Interviewer: The target is a glycoside hydrolase from Gilvimarinus, and its sequence is: MLRVSWLVFLLLSCSFSWAQQGPNSNFIYFTEGQTPDPWHWVLADPGNWWMPVEDDGGRSANGKVTLTSAKDKDFPGAISLKWKKSDDWGSVTLSGGMLDISKFEQAAELVIAMRVNTKVPATVNVKMACGEDCEAEVNVADNLKNMKRGQWMALPIALDCFSANGVDLSKVNWPFSIGTAGKLELDIVEISLAPMAEGEEGCVPNS
The starting binder, a nanobody, is: QVQLVESGGGLVQPGRSLRLSCAASGYNFNVAPAAWYRQAPGKQRELVASIGFGGRTNYADSVKGRFTISRDNGKNTVYLQMNSLKPEDTAVYYCNVGKGKYWGQGTQVTVSS

Co-folded model of the target and the binder:
């Protein structure tokens, strides 16, 4: 019985059942419950603008926004973001890394694979940031209102929507932030950078 | 019940094109990851192309520049456009949706003169 020699054998050949690479964090910022290193979630409201999320989700300091599991049977790693009704602004941000995505400015879009579960307030801003005084927002409320409530859909935002409004795409430290003052519930399964579809226009200005 | 039905396979001459389709029914997979795999006789099944939640695509080195994976969310269908076909592309092609969760029955592609 030579169980030790066969195990050493297989471990040394370890071309590896663990050869599974994690998602490439240059292009995938959240997928199915993973924030690929170095990305992590941060919650904010007027009580504290910097509340890192740990393993099981989180709540902003005043409870304006929460991040929990969506408990979705088809996408078990999907998260649920819930903003309470109030006048306060709450936001959810991916942070921890630094990106140079400037070469994709005319060729790529930020894509949020999501599901909207409630009425949509008049303002829901997706933000990209590149440091202090370096940020831009896109109000996606009309886009979200056009999504079928309760259905998974993709929201694409061309990168030049952000760079045209002052983001330096060579030093992006917040590839994604979403915020509102209104009540909103939505689920997210992935946030990533993807090629623009064939024939897709660049940024179409939103009000 | 979820079903995947591949179509578009066949016998073609080298250098020609085929378009494979994978139609999903029983569930709406507008954003679900999808992939095409292939298996030649006596070989392991290999990834050919994949498309992620956000539309990010990946290709095997042997097909880059010749094959294109795409998705039509309105038809709940994933496509593989296969150009400049070579005898080495001969295989059964399998559609996969949901990162291994759902598989089609396979469609034969044969490239020969």
């Amino acid at each position: 019985m030579l169980r030790v020699s066969w195990l050493v054998f297989l471990l040394l050949s370890c071309s590896f059942s663990w050869a599974q690479q994690g998602p490439n964090s240059n292009f995938i910022y959240f997928t199915e419950g993973q924030t690929p290193d170095p990305w992590h979630w941060v919650l904010a409201d007027p009580g504290n603008w910097w509340m890192p999320v740990e393993d099981d989700g989180g709540r902003s300091a005043n409870g304006k926004v929460t991040l929990t599991s969506a408990k979705d049977k088809d996408f078990p790693g999907a998260i649920s973001l819930k903003w309470k009704k109030s006048d306060d602004w709450g936001s959810v941000t991916l942070s921890g890394g630094m990106l140079d995505i400037s070469k994709f400015e005319q060729a790529a879009e930020l894509v949020i694979a999501m599901r909207v579960n409630t009425k949509v307030p008049a303002t829901v801003n997706v933000k990209m940031a590149c440091g202090e005084d370096c940020e831009a927002e896109v109000n996606v409320a009309d886009n979200l209102k056009n999504m079928k409530r309760g259905q998974w859909m993709a929201l694409p935002i061309a990168l030049d929507c952000f760079s045209a409004n002052g983001v330096d795409l060579s030093k992006v430290n917040w590839p994604f932030s979403i915020g509102t003052a209104g009540k909103l519930e939505l689920d997210i399964v992935e946030i990533s950078l993807a090629p623009m579809a064939e024939g897709e226009e660049g940024c179409v200005p939103n009000s | 019940q979820v079903q995947l039905v591949e179509s578009g396979g066949g016998l073609v001459q080298p250098g020609r094109s085929l378009r494979l389709s994978c139609a999903a029914s029983g569930y709406n997979f507008n954003v679900a990851p999808a992939a095409w795999y292939r298996q030649a006789p006596g070989k392991q099944r290999e990834l050919v192309a994949s498309i992620g939640f956000g539309g990010r695509t990946n290709y095997a080195d042997s097909v880059k520049g010749r094959f294109t994976i795409s998705r039509d969310n309105g038809k709940n269908t994933v496509y593989l456009q296969m150009n400049s076909l070579k005898p080495e592309d001969t295989a059964v092609y399998y559609c996969n949706v949901g990162k291994g969760k759902y598989w089609g029955q396979g469609t034969q592609v044969t490239v020969s003169s």
Structures and binding effects alike are computed here, not measured: a prediction model folds each complex, and its view of the interface decides how a swap is judged.

Interviewer: The first step is Val31 to Tyr. What does the old residue do?

Designer: Val31 is in the binder's CDR1, counting straight along the chain. It sits against the target's Phe75, Ala113, Trp152, Met153 and Ala154, a largely apolar patch. With Tyr there, the design is expected to be a weaker binder, so the reference stays as it is. The model finds no placement for Tyr31 that it trusts. A likely reason is size: Tyr is much bulkier than Val, and it brings a polar hydroxyl to a greasy spot.

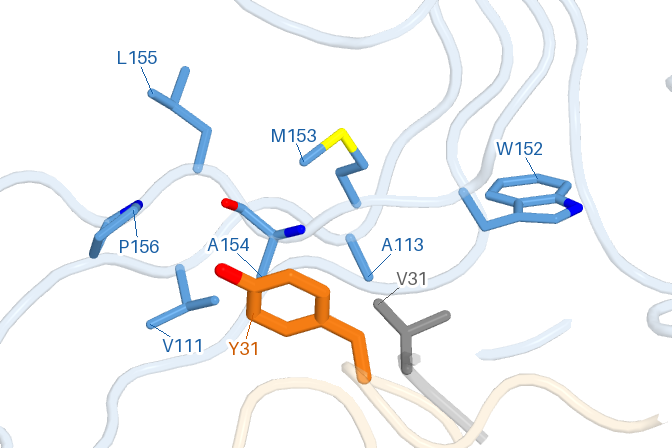
Val31 to Tyr, with the old side chain in gray, the new one in orange and target residues including Ala113, Trp152 and Met153 in blue; the variant is laid onto the earlier design's pose. Each close-up shows one of several predicted models, with close polar atoms joined by dashes; a bond that most other predictions lack is treated as absent in the text.

Interviewer: Next come two swaps together, Asn28 to Gly in CDR1 and Phe53 to Pro in CDR2.

Designer: Asn28 only grazes the target's Gln151. Phe53 does more, lying against Glu32, Phe75, Val189 and Glu190 of the target. The pair is expected to bind more weakly, and neither swap is kept. Neither new residue gets a dependable position. Losing the broad aromatic ring of Phe53 may be part of it, but the two swaps can't be separated.

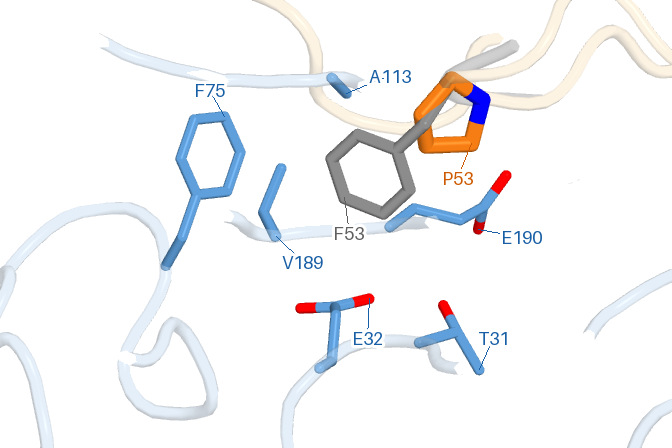
Phe53 to Pro, laid onto the earlier design's pose, beside target residues Glu32, Phe75, Val189 and Glu190.

Interviewer: Another pair: Asn28 to Thr, and Gly98 to Asn in CDR3.

Designer: Asn28 has that slight touch on Gln151, and Gly98 has no steady contact with the target. Together the swaps are expected to give a stronger binder, and both are carried forward into the reference. Thr28 touches Gln151 as lightly as Asn did. Asn98 hydrogen-bonds to the backbone of the target's Asp74 and rests on Phe75. Nearby, the binder's Lys101 gains a hydrogen bond to the backbone of Lys73, and Tyr102 gains one to Asp74. The new contacts cluster around position 98, which suggests that its polar side chain helps, though Thr28 was never tried alone.

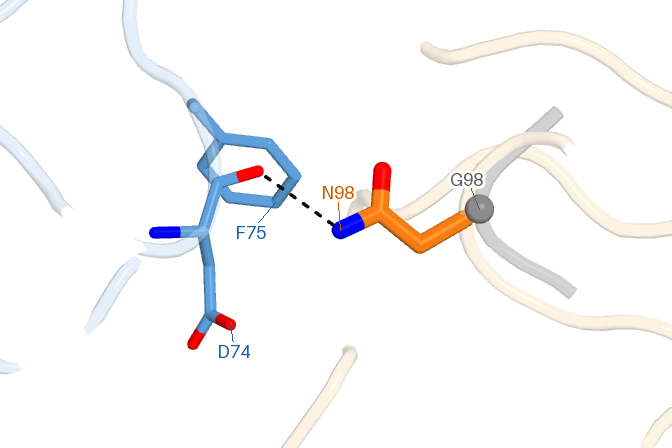
Gly98 to Asn, beside target residues Asp74 and Phe75.

Interviewer: Then Val31 to Gly, along with Gly55 to Ser in CDR2.

Designer: Val31 still fills its place against Phe75, Ala113, Trp152, Met153 and Ala154, while Gly55 has no lasting contact. This version is expected to be a much weaker binder, and the reference is unchanged. The model can't place either new residue reliably. Gly has no side chain to cover the apolar patch, which probably hurts, but Ser55 may also contribute.

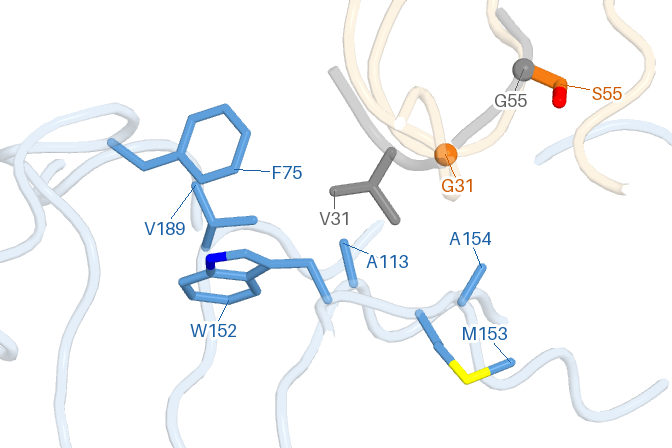
Val31 to Gly and Gly55 to Ser, laid onto the earlier design's pose, beside target residues Phe75, Ala113, Trp152 and Met153.

Interviewer: The following step joins Asn30 to Glu in CDR1 with Tyr102 to Gln in CDR3.

Designer: Both old residues hold hydrogen bonds: Asn30 to the backbone of the target's Trp152, and Tyr102 to Asp74. A much weaker binder is expected, so both swaps are dropped. Neither Glu30 nor Gln102 is placed with confidence. Perhaps one or both of those bonds are lost, and the step doesn't show which matters more.

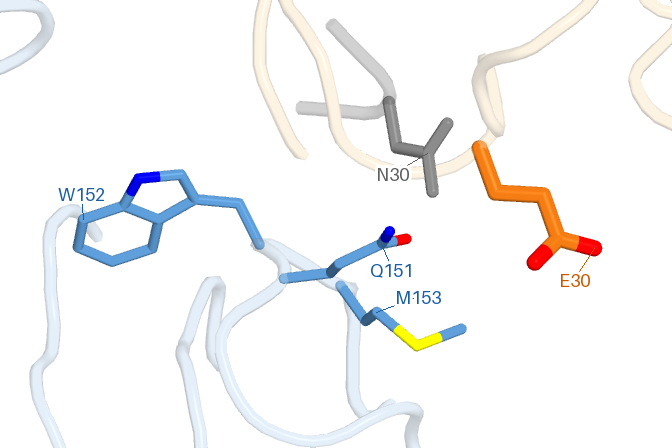
Asn30 to Glu, beside target residues Gln151, Trp152 and Met153.

Interviewer: What about Phe53 to Tyr, on its own?

Designer: In the reference, Phe53 covers Glu32, Phe75, Ala113, Val189 and Glu190. Tyr adds just a hydroxyl to the same ring, yet the design is expected to be a weaker binder, and Phe53 stays. Tyr53 keeps every one of those contacts and even gains a hydrogen bond to Glu32. The binder's Arg56 moves from Phe27 to Ile28 and picks up a salt bridge with Glu190 and a hydrogen bond to Ser192. On contacts alone this looks like a gain, so they don't explain the result.

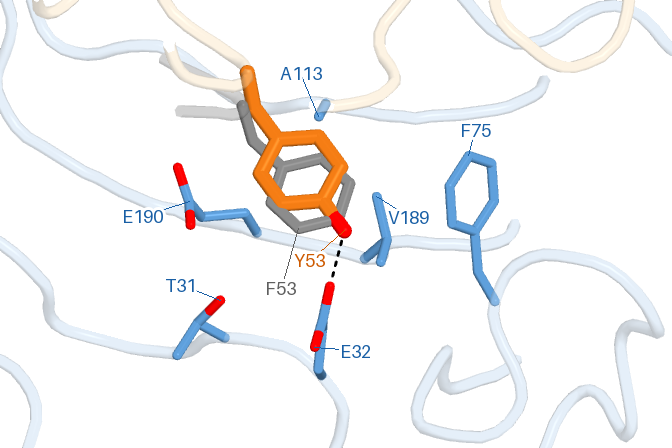
Phe53 to Tyr, beside target residues Glu32, Phe75, Val189 and Glu190.

Interviewer: Now Asn30 to Gln and Val31 to Phe, side by side in CDR1.

Designer: Asn30 bonds to the backbone of Trp152, and Val31 lies on the apolar patch around Trp152 and Met153. The double swap is expected to be a much weaker binder and goes no further. Neither new side chain settles into a trusted position. Both are larger than the ones they replace, so crowding is a fair guess, with the blame impossible to divide.

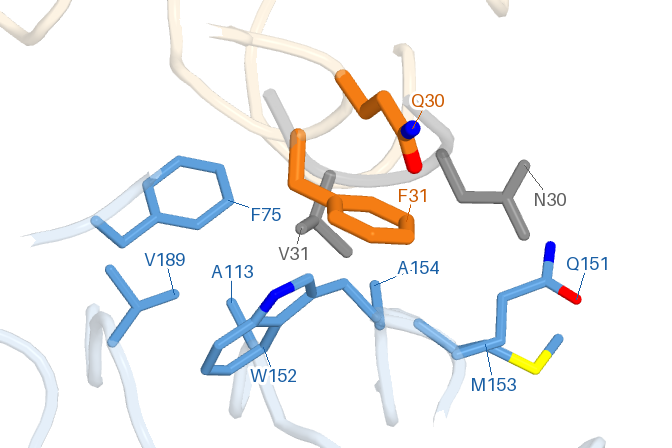
Asn30 to Gln and Val31 to Phe, beside target residues Phe75, Gln151, Trp152 and Met153.

Interviewer: Gly54 to Met is a single swap in CDR2. What is Gly54 touching?

Designer: Very little: it brushes the target's Val111, Glu190, Ser192 and Ala194. With Met, the design is expected to bind far more weakly, and Gly54 remains. The model has no firm position for Met54. Gly54 is close to the target on several sides, so a long side chain probably lacks room.

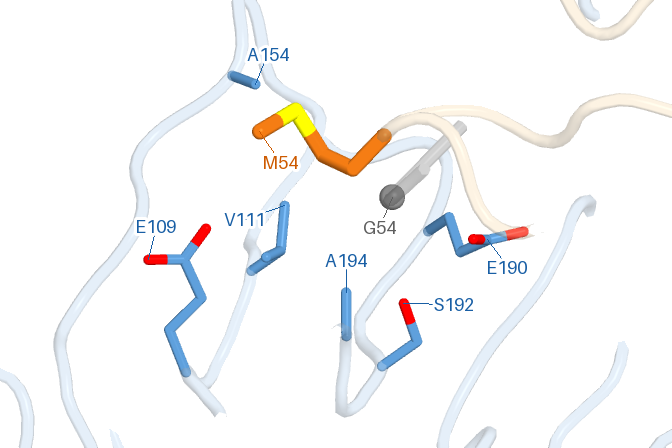
Gly54 to Met, beside target residues Val111, Glu190, Ser192 and Ala194.

Interviewer: Two Leu swaps follow, Phe53 to Leu and Gly55 to Leu.

Designer: Phe53 has its broad contact with Glu32, Phe75, Ala113, Val189 and Glu190, and Gly55 has none that lasts. Together they are expected to make a much weaker binder, and the reference holds. Neither Leu is confidently placed. Leu53 is still apolar but lacks an aromatic ring, while Leu55 adds bulk where there was none. Either could be responsible.

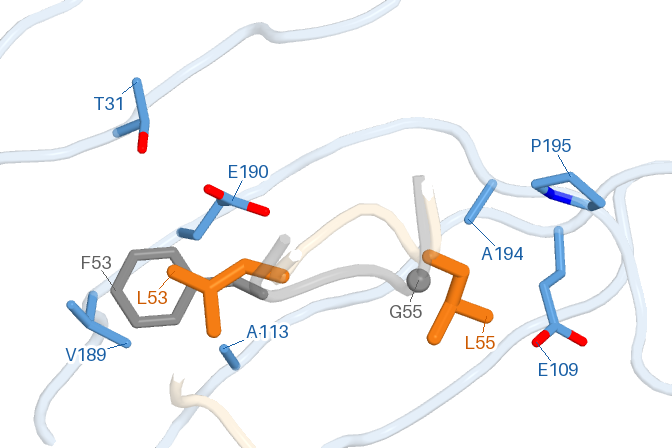
Phe53 to Leu and Gly55 to Leu, beside target residues Ala113, Val189, Glu190 and Ala194.

Interviewer: Phe29 to Leu in CDR1 is next, paired with Gly54 to Ala.

Designer: Phe29 makes no steady contact with the target, and Gly54 has only its light touches. This pair is expected to be a stronger binder, and both swaps join the reference. Ala54 now rests against Val111, while Leu29 is as far from steady contact as Phe29 was. Arg56 gives up its contact with Phe27. A small apolar side chain at 54 may fill a little space beside Val111, though Leu29 could be helping too.

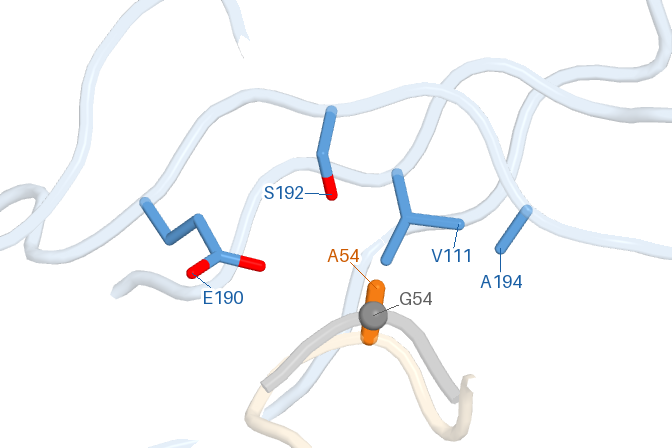
Gly54 to Ala, beside target residues Val111, Glu190, Ser192 and Ala194.

Interviewer: And Pro33 to Asp, also in CDR1?

Designer: Pro33 just reaches the target's Phe75. The swap is expected to leave a much weaker binder, so Pro33 stays. Asp33 gets no reliable placement. A negative charge near an aromatic ring, in a mostly apolar area, is a plausible cause.

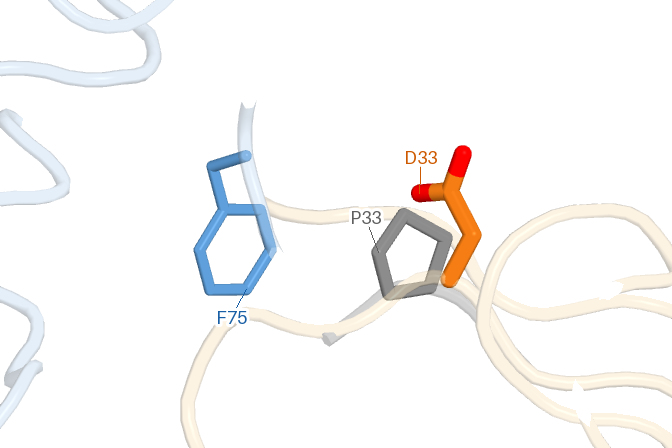
Pro33 to Asp, beside target residue Phe75.

Interviewer: Val31 to Pro comes with Tyr102 to Ile.

Designer: Val31 now touches Ala113, Trp152, Met153 and Ala154, and Tyr102 hydrogen-bonds to Asp74. The result is expected to be a far weaker binder, and neither swap is adopted. The model is unsure where both new residues go. Ile has no polar group to replace Tyr102's hydrogen bond, but Pro31 changes at the same time, so the cause stays shared.

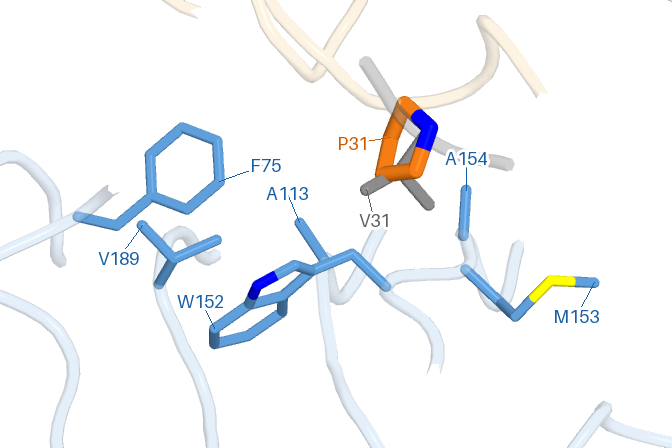
Val31 to Pro, beside target residues Ala113, Trp152, Met153 and Ala154.

Interviewer: Tyr27 to Trp and Phe53 to Lys are combined in the next step.

Designer: Tyr27, in CDR1, rests on the target's Asp74. Phe53 covers Glu32, Phe75, Val189 and Glu190. Much weaker binding is expected, and both old residues are retained. Neither Trp27 nor Lys53 has a position the model stands behind. Lys could in principle pair with Glu32 or Glu190, but it gives up the aromatic surface, which may cost more. Trp27 isn't tested separately.

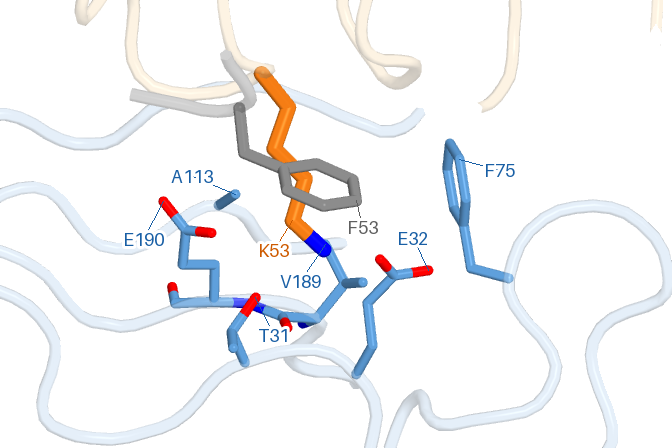
Phe53 to Lys, laid onto the earlier design's pose, beside target residues Glu32, Phe75, Val189 and Glu190.

Interviewer: Then Phe53 to Asp, alone.

Designer: The old contacts are the same four: Glu32, Phe75, Val189 and Glu190. Asp is expected to make the design a much weaker binder, and the reference keeps Phe. Asp53 isn't placed with any certainty. Here the likely reason is simple: the aromatic ring is gone, and a negative charge arrives beside two Glu residues.

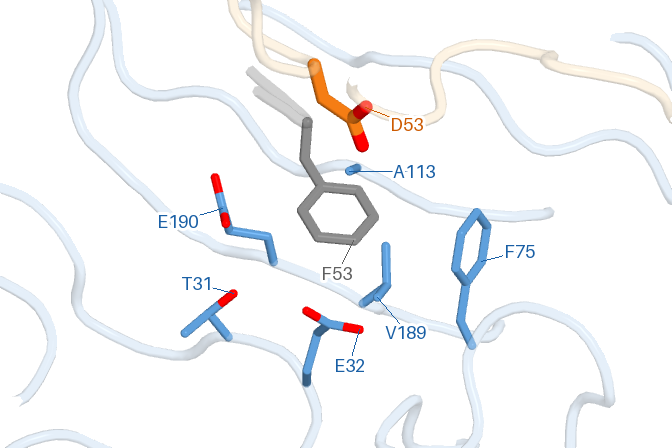
Phe53 to Asp, laid onto the earlier design's pose, beside target residues Glu32, Phe75, Val189 and Glu190.

Interviewer: Asn30 to Gln returns, this time with Phe53 to Leu.

Designer: Asn30 hydrogen-bonds to Gln151 and to the backbone of Trp152, and lies against both residues. Phe53 has the contacts just described. The pair is expected to bind much more weakly, leaving the reference alone. Neither replacement finds a trusted position. Gln keeps the amide but is longer, and Leu drops the ring; which one does the harm remains open.

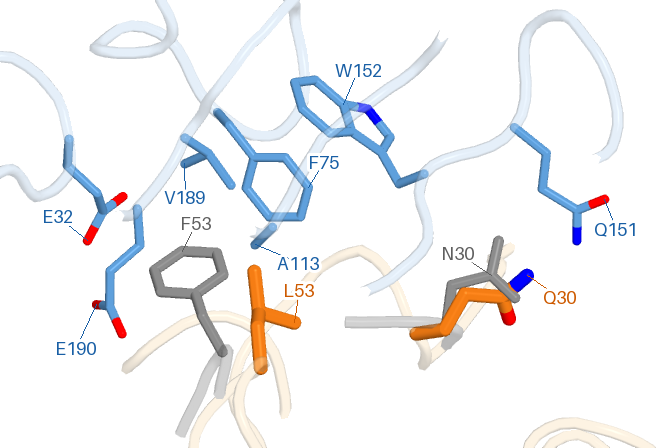
Asn30 to Gln and Phe53 to Leu, laid onto the earlier design's pose, beside target residues Phe75, Gln151, Trp152 and Glu190.

Interviewer: Asn58 to Asp is a single swap at the end of CDR2. Does Asn58 touch anything?

Designer: Nothing steadily. Even so, the Asp version is expected to be a stronger binder, and it becomes the reference. Asp58 has no steady contact either, and Asn30 loses its packing against Gln151. The contacts don't account for the gain.

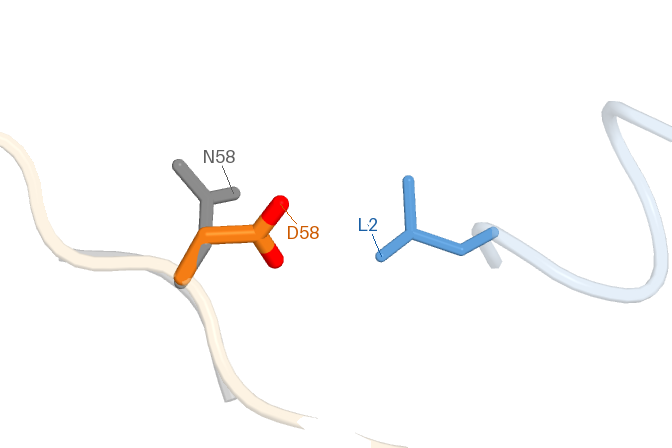
Asn58 to Asp, beside target residue Leu2.

Interviewer: Val31 to Phe comes back, now by itself.

Designer: Val31 is still against Ala113, Trp152, Met153 and Ala154. Phe is expected to make a much weaker binder, so Val31 stays. This time the new residue is placed: Phe31 reaches Phe75, Ala113, Trp152, Met153 and Val189. Meanwhile Arg56 loses its salt bridge with Glu190, its hydrogen bond to Ser192 and its packing on Ala194. The larger ring probably disturbs its surroundings, and the extra apolar contact doesn't make up for it.

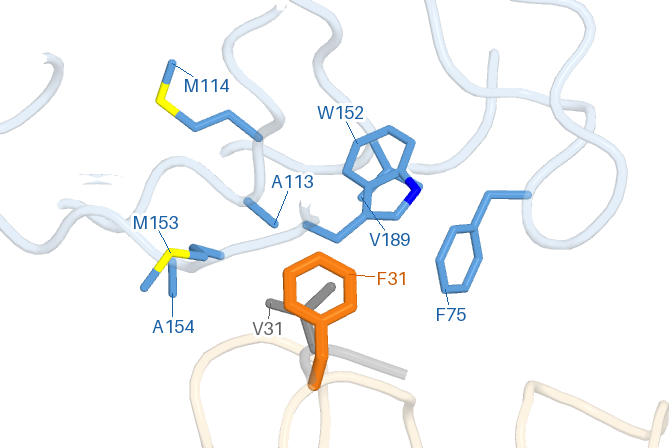
Val31 to Phe, beside target residues Phe75, Ala113, Trp152, Met153 and Val189.

Interviewer: So which design stands at the end?

Designer: The reference with Thr28, Leu29, Ala54, Asp58 and Asn98. It is expected to be a much stronger binder than the starting design, though the model is only moderately confident in the interface. Its sequence is: QVQLVESGGGLVQPGRSLRLSCAASGYTLNVAPAAWYRQAPGKQRELVASIGFAGRTDYADSVKGRFTISRDNGKNTVYLQMNSLKPEDTAVYYCNVNKGKYWGQGTQVTVSS

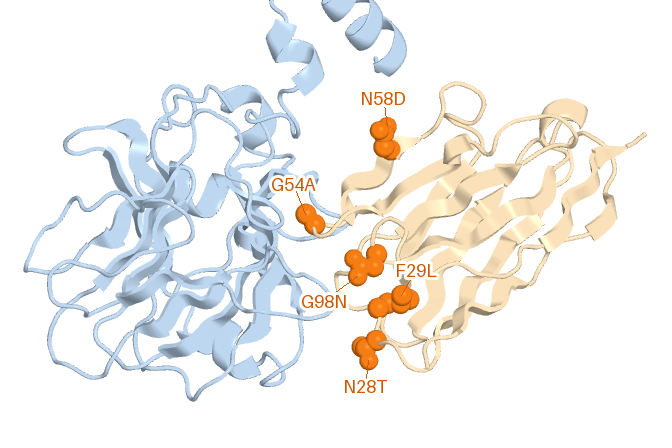
The whole final complex, with the target in pale blue, the binder in pale orange and the side chains that differ from the start shown as orange spheres.

Interviewer: What does this target want from a binder?

Designer: The predictions favor a compact apolar side chain at 31, against Ala113, Trp152, Met153 and Ala154. Val outdoes Tyr and Phe in single swaps; Gly and Pro also fail, but only alongside other changes. At 53 they favor Phe, lying between Phe75, Val189 and the two Glu residues. Tyr and Asp each weaken the design alone, while Pro, Leu and Lys do so in company.

Position 54 needs something small. Met is strongly disfavored, and Ala does well, though it arrives with Leu29. Pro33 is best left alone, at least where Asp is the alternative.

Polar side chains suit the edges. Asn98 and Tyr102 both bond to Asp74, and Asn30 bonds to the backbone of Trp152. The evidence for these three comes only from paired swaps, so it is softer. The target's acidic residues also suit positive charge: Lys99 pairs with Glu32, Lys101 with Asp74 and Arg56 with Glu190. None of those three is ever swapped, so their value is inferred from contacts alone.

What to avoid is bulk at 31 or 54, and negative charge at 33 or 53. And Asp58 is a reminder that a swap can be predicted to help without any visible contact to explain it.